Nanobody replacements against a ferritin-like protein from Bacillales

The site posed a problem of mixed chemistry: its helices placed acidic side chains beside methionines and leucines, while an adjoining loop offered mostly polar groups. A binder had to satisfy charges and hydrogen bonds while covering nonpolar surface. The target was a ferritin-like domain-containing protein from Bacillales, and the binder a nanobody, numbered sequentially along its chain. All structures and interface effects described here were computed, not measured.

Target sequence: MDYGQYASTMPADMGMYGQDAMLRAIQESIADEQEDARFYDALAALAPTSLERQIIAKIRDDERKHAIMFRQMYVKSTGYQPPASNQVTENRPRSYLEGVEKAILGELMAFEKYRDLYLRISPMYKNLLFEIMTDEIKHAGYFNWIFTRNKR

Starting nanobody: QVQLQESGGGLVQAGGSLRLSCAASGNLDPRSRMGWYRQAPGKERELVASIASSGIASYADSVKGRFTISRDNAKNTVYLQMNSLKPEDTAVYYCAASLFRVGSLLSGNQRYYAYWGQGTQVTVSS

Co-folded model of the target and the binder:
Amino acid sequence: MDYGQYASTMPADMGMYGQDAMLRAIQESIADEQEDARFYDALAALAPTSLERQIIAKIRDDERKHAIMFRQMYVKSTGYQPPASNQVTENRPRSYLEGVEKAILGELMAFEKYRDLYLRISPMYKNLLFEIMTDEIKHAGYFNWIFTRNKR
Amino acid sequence: QVQLQESGGGLVQAGGSLRLSCAASGNLDPRSRMGWYRQAPGKERELVASIASSGIASYADSVKGRFTISRDNAKNTVYLQMNSLKPEDTAVYYCAASLFRVGSLLSGNQRYYAYWGQGTQVTVSS
Repeated sequence: MDYGQYASTMPADMGMYGQDAMLRAIQESIADEQEDARFYDALAALAPTSLERQIIAKIRDDERKHAIMFRQMYVKSTGYQPPASNQVTENRPRSYLEGVEKAILGELMAFEKYRDLYLRISPMYKNLLFEIMTDEIKHAGYFNWIFTRNKR
Repeated sequence: QVQLQESGGGLVQAGGSLRLSCAASGNLDPRSRMGWYRQAPGKERELVASIASSGIASYADSVKGRFTISRDNAKNTVYLQMNSLKPEDTAVYYCAASLFRVGSLLSGNQRYYAYWGQGTQVTVSS
């Protein structure tokens, strides 16, 4: 067995404030993406058409993909898995259209949050953040279209 | 709309402890960030601590290791445990909450907080 290989995979000390703050932001993003995936899973179940359900399910799957991508950034940076969820927020749509409206606003805020992270994060993660960030604006577009076609 | 109500302030000797509470009423988004700001006389309002709905917390350097923020999402309540209090911690402490999520990197900017409490006085005597 190669003990040097094990030692080389051990996480670096994350004692600097700037690096510590970036790790907290990544950890927060994992939790946020997982919560959004659960919210969108519930929202898809309320969809009145198969097309809308399929679109929302694809958005949910994107949020699951983002959680994996953020987790990979955390492991790459620390050598450890992030801690298990600190607190699971029960956040379900009260109705379909209300949930879609919250989704539009949430995706737009996520875009701004991830743009800020993109501007500050290590160059090695910029391609991943660009994909995540632009997915959020794509999702806002889809939810806005869904909202418009369902508004009375 | 949303109202924030602080409690738990008061007078305490240096080295003592206080626990602040802030309950949100109304339709606060469950994903909003909640936090505590403080303002001493003649000084600008500054972030003390903030906490995401996930429970991940951020602190000002001046309070790290002494203050602990926590939240109870079921009650829409945020708490600030203040230990090892110093006279320089004397201020009006304001509870704040955002409309939606705000990332920890942005949490120090007051413009992201839409809701503010009336404030509670904390006085630390020497």

Initially, binder CDR3 reached the target's acidic Asp32, Glu35 and Asp36 and its nonpolar Leu105 and Met109, while CDR2 met the loop around Thr89. Each candidate was built on, and compared with, the incumbent, the best design so far.

S107A/G108R, in CDR3, was predicted to be beneficial and became the incumbent. Position 107 had no persistent target contact either way. Arg108, unlike the glycine, lay against target Tyr17, and binder Leu106 gained contact with target Glu112. Arginine's long chain and flat guanidinium suit an aromatic ring, a plausible but unisolated source of the gain.

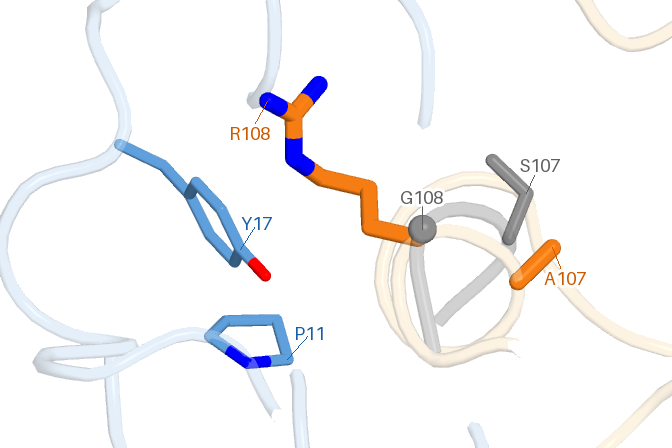
G108R/S107A near target Pro11 and Tyr17, with the old binder laid onto the new pose; old side chains are gray, new ones orange and target residues blue. In every panel, a dashed line is a polar contact in that particular model; some don't hold up in repeat predictions, and the text doesn't count them.

S53Q/G55R, in CDR2, was expected to reduce affinity and was dropped. Arg55 hydrogen-bonded to target Gln87, which glycine had only grazed, but Gln53 kept only packing with target Thr89 where serine had made a backbone hydrogen bond. Backbone bonds to target Ser85 and Gln87 also disappeared, suggesting that the larger side chains disturbed the fit against this loop.

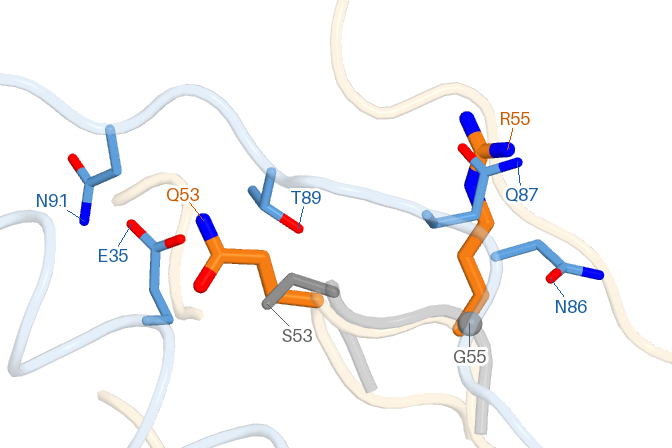
S53Q/G55R with target Gln87, Thr89 and Asn91.

For R101K/Y113H, in CDR3, the prediction was strongly deleterious, and the incumbent stayed. No reliable binding pose emerged. Binder Arg101 had formed salt bridges with target Asp32, Glu35 and Asp36, whereas Tyr113 had no steady contact. Retaining the positive charge was not sufficient, though either replacement could have been responsible.

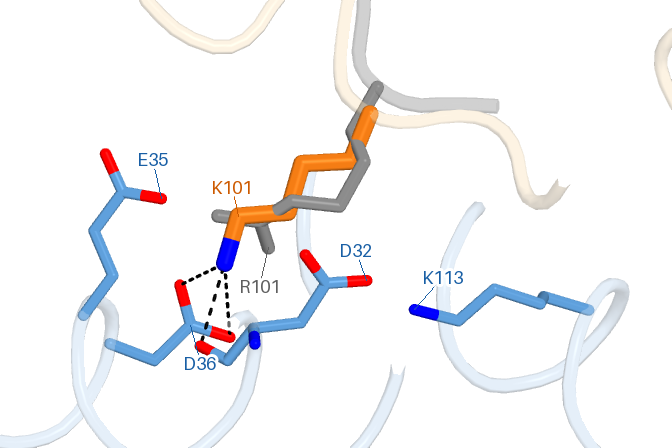
R101K with target Asp32, Glu35 and Asp36.

V102Y/R108N was expected to reduce affinity sharply and was discarded. Binder residue 102 went from brushing target Met109 to brushing Lys113, and Asn108 gave up the Tyr17 contact. Binder Leu105 and Leu106 also lost packing, so the CDR3 surface probably fitted less closely.

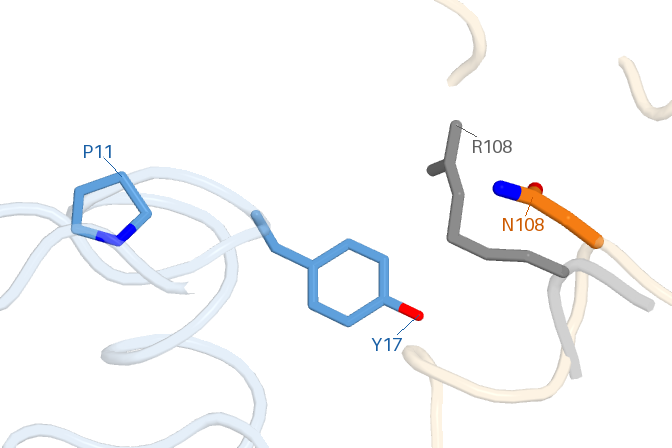
R108N near target Pro11 and Tyr17.

The CDR2 pair S54D/I56Q was predicted to be highly deleterious and was not kept. The complex could not be modelled with confidence. Binder Ser54 had made backbone hydrogen bonds with target Ser85 and Gln87, and Ile56 had rested on Arg24, Gln27 and Glu28. A carboxylate near an acidic helix and the loss of a nonpolar side chain were both plausible costs.

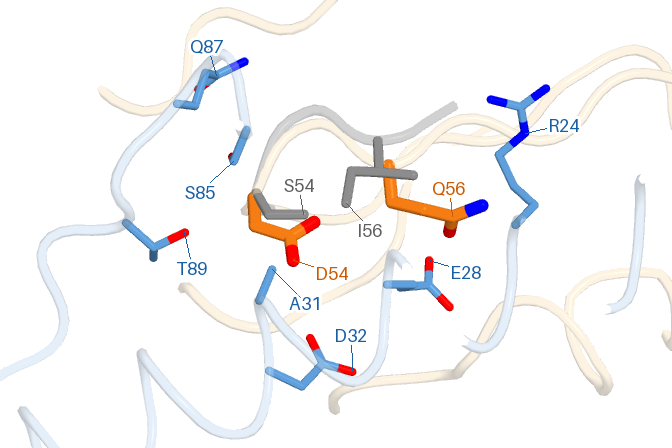
I56Q/S54D laid onto the earlier design's pose, with target Arg24, Glu28, Asp32, Ser85 and Gln87.

With S54A/Q110S, affinity was expected to fall, and the incumbent remained. Ala54 preserved both backbone bonds, and CDR3 position 110 had no steady contact before or after. Binder Ile56 lost target Arg24 while binder Arg31 gained target Glu35, an exchange that did not clearly explain the decline.

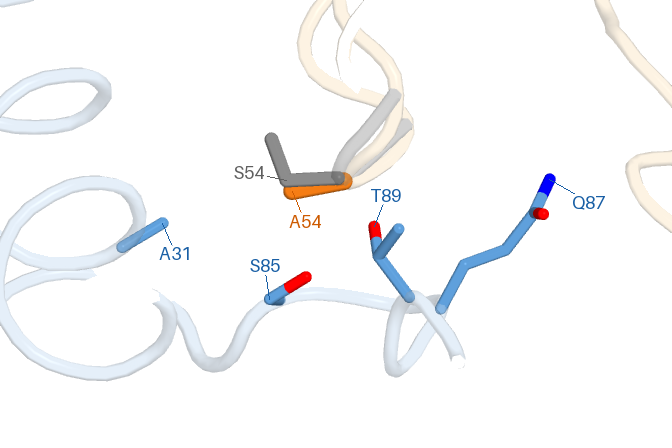
S54A with target Ala31, Ser85 and Gln87.

G103Y/Y113R, in CDR3, was predicted to be severely deleterious and was set aside. It yielded no dependable pose. Binder Gly103 had sat lightly against target Glu28 and Lys113, perhaps leaving no room for a ring, although the loss of binder Tyr113 could also have mattered.

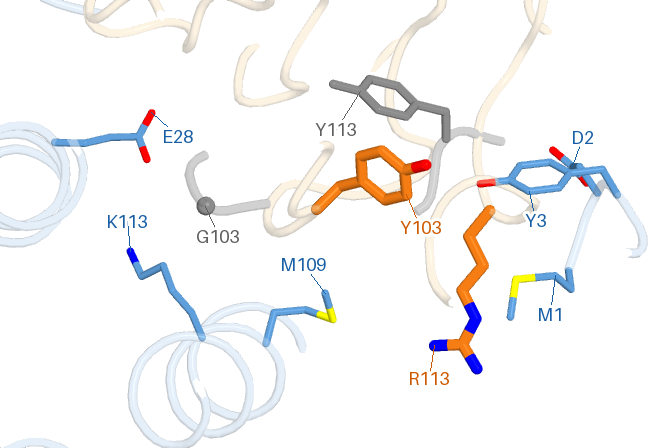
G103Y/Y113R laid onto the earlier design's pose, with target Glu28, Met109 and Lys113.

A reduction in affinity was expected from S53I/R111G, which was not retained. Ile53 lost the backbone hydrogen bond to target Thr89 and only skimmed Glu35; position 111 showed no steady contact with either residue. As with glutamine, a larger side chain at 53 seemed to sit poorly against the loop.

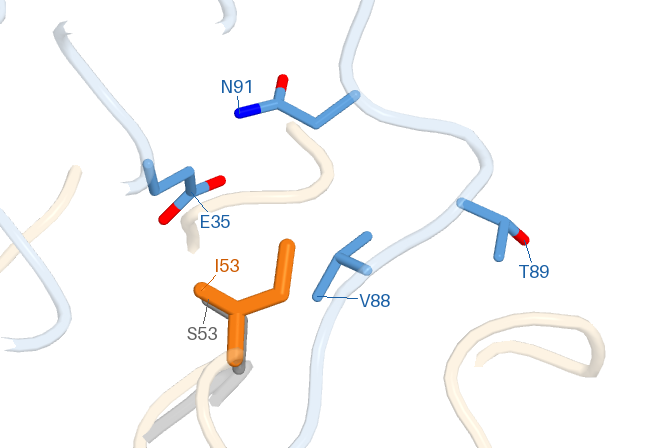
S53I with target Glu35, Thr89 and Asn91.

Q110E/R111K was predicted to be neutral, leaving the incumbent in place. Neither CDR3 position engaged the target steadily, before or after. Binder Ile56 again lost target Arg24, so that contact alone seemed a poor explanation for earlier declines.

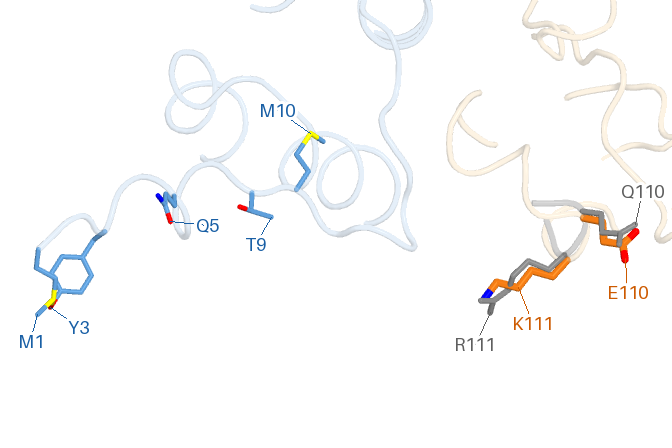
R111K/Q110E near target Tyr3, Gln5 and Thr9.

R101N/V102I was expected to enhance affinity and was carried forward. Asn101 traded the arginine's salt bridges for a hydrogen bond to target Asp32, while Arg31 in binder CDR1 formed a salt bridge with target Asp36. Ile102 settled against target Met109, which valine had scarcely reached. The acidic cluster apparently could take its positive partner from another loop, while isoleucine's extra carbon suited the nonpolar methionine.

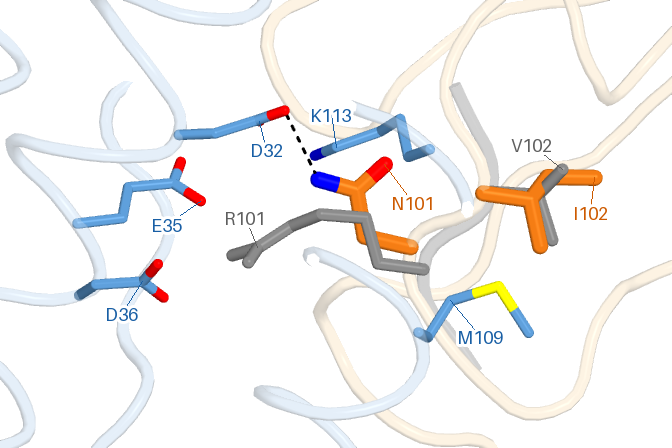
R101N/V102I with target Asp32, Glu35, Asp36 and Met109.

F100L/Y113W, in CDR3, was predicted to be strongly beneficial and became the incumbent. Leu100 covered target Leu105 and Met109 as phenylalanine had, and Trp113, like tyrosine, made no steady contact. Framework Lys64 gained a salt bridge to target Asp20, while one between binder Arg111 and target Glu112 was lost. These contacts did not explain so large a gain; leucine may have fitted better, or tryptophan may have supported the loop.

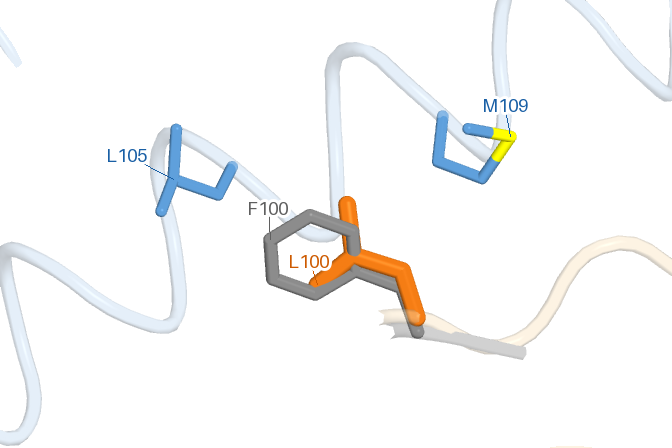
F100L with target Leu105 and Met109.

P30N/L105P was predicted to be deleterious and was rejected. In CDR1, Asn30 added hydrogen bonds to target Asn91 and the Glu90 backbone, where proline had only contacted Asn91. However, binder Leu105 had spanned target Tyr17, Met22, Ala25 and Leu117, whereas Pro105 reached only Ala25 and Asp116, and binder Arg108 left Tyr17. The lost nonpolar contact probably outweighed the new bonds.

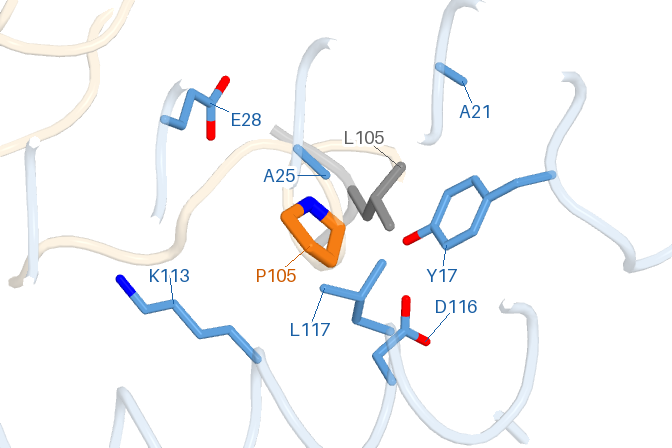
L105P with target Tyr17, Ala25, Asp116 and Leu117.

A large drop in affinity was expected for I102L/L106F, so it went no further. Leu102 lost isoleucine's contact with target Met109, and Phe106 kept target Lys113 and Asp116 but lost Glu112. Salt bridges from binder Arg31 and Lys64 also broke. Both replacements were hydrophobic, which suggested that shape mattered here.

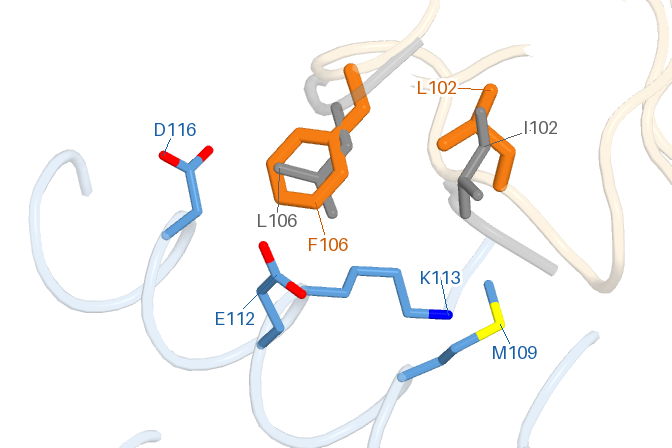
L106F/I102L with target Met109, Glu112, Lys113 and Asp116.

S54Y/Y112N was expected to reduce affinity greatly and was not adopted. Tyr54 made new contacts with target Glu28, Ala31 and Asp32 but lost the backbone bond to Ser85. In CDR3, Asn112 hardly reached target Glu112, which tyrosine had both lain against and hydrogen-bonded. The new helix contacts apparently did not compensate.

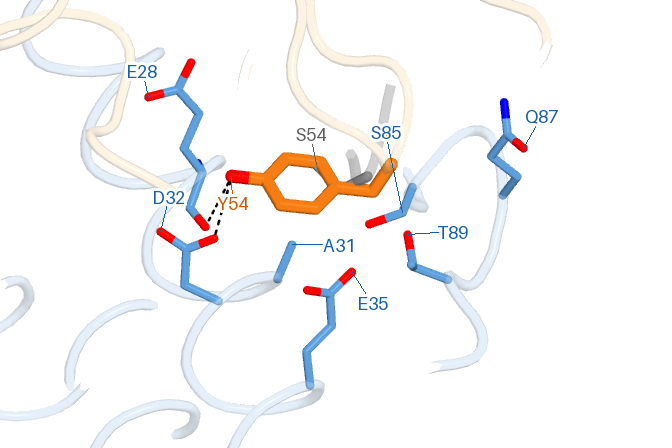
S54Y with target Glu28, Ala31, Asp32 and Ser85.

For S54D/L105V, a strongly deleterious effect was predicted, and the incumbent stood. No trustworthy pose was obtained. Valine may have been too short for the nonpolar patch covered by binder Leu105, but Asp54 had accompanied a lost pose before, so the cause remained unresolved.

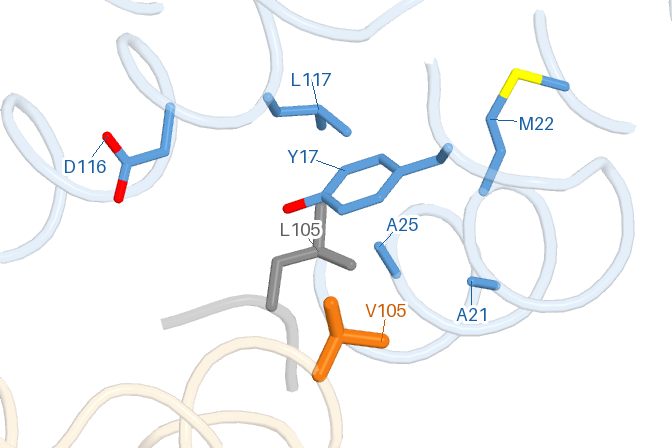
L105V with target Tyr17, Met22, Ala25 and Leu117.

The best design carried F100L/R101N/V102I/S107A/G108R/Y113W. Its interface was confidently modelled, and it was expected to enhance affinity greatly over the start.

Final nanobody: QVQLQESGGGLVQAGGSLRLSCAASGNLDPRSRMGWYRQAPGKERELVASIASSGIASYADSVKGRFTISRDNAKNTVYLQMNSLKPEDTAVYYCAASLLNIGSLLARNQRYWAYWGQGTQVTVSS

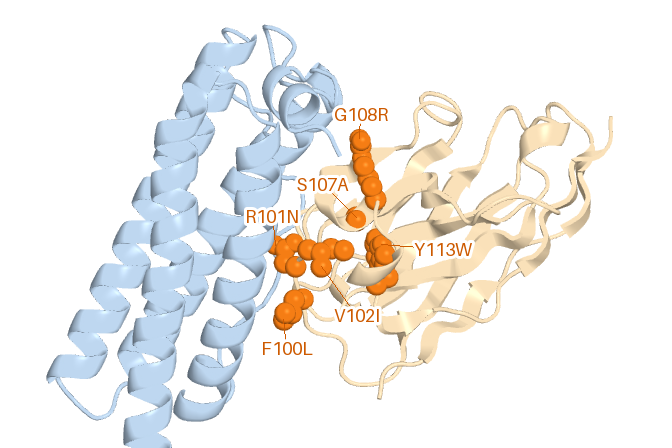
The final complex, with the target pale blue, the binder pale orange and side chains differing from the start as orange spheres.

The predictions favored well-fitted aliphatic side chains in binder CDR3: Leu100 and Ile102 at target Met109, Leu105 across target Tyr17, Met22, Ala25 and Leu117, and Leu106 beside target Glu112, Lys113 and Asp116. Binder Arg108 added contact with Tyr17. The target's acids took positive or hydrogen-bonding partners: binder Arg31 and Asn101 for Asp32, Arg33 and Ser104 for Glu28, Lys64 for Asp20, and Tyr112 for Glu112. In CDR2, the predictions favored small Ser53 and Ser54 against the target loop, with Ile56 on the helix.

Disfavored candidates had bulk at binder 53, 54 or 103, aspartate at 54, tyrosine or leucine at 102, a shorter side chain at 105 or 112, or histidine or arginine in place of a large aromatic at 113. Because replacements always came in pairs, these preferences remained inferences.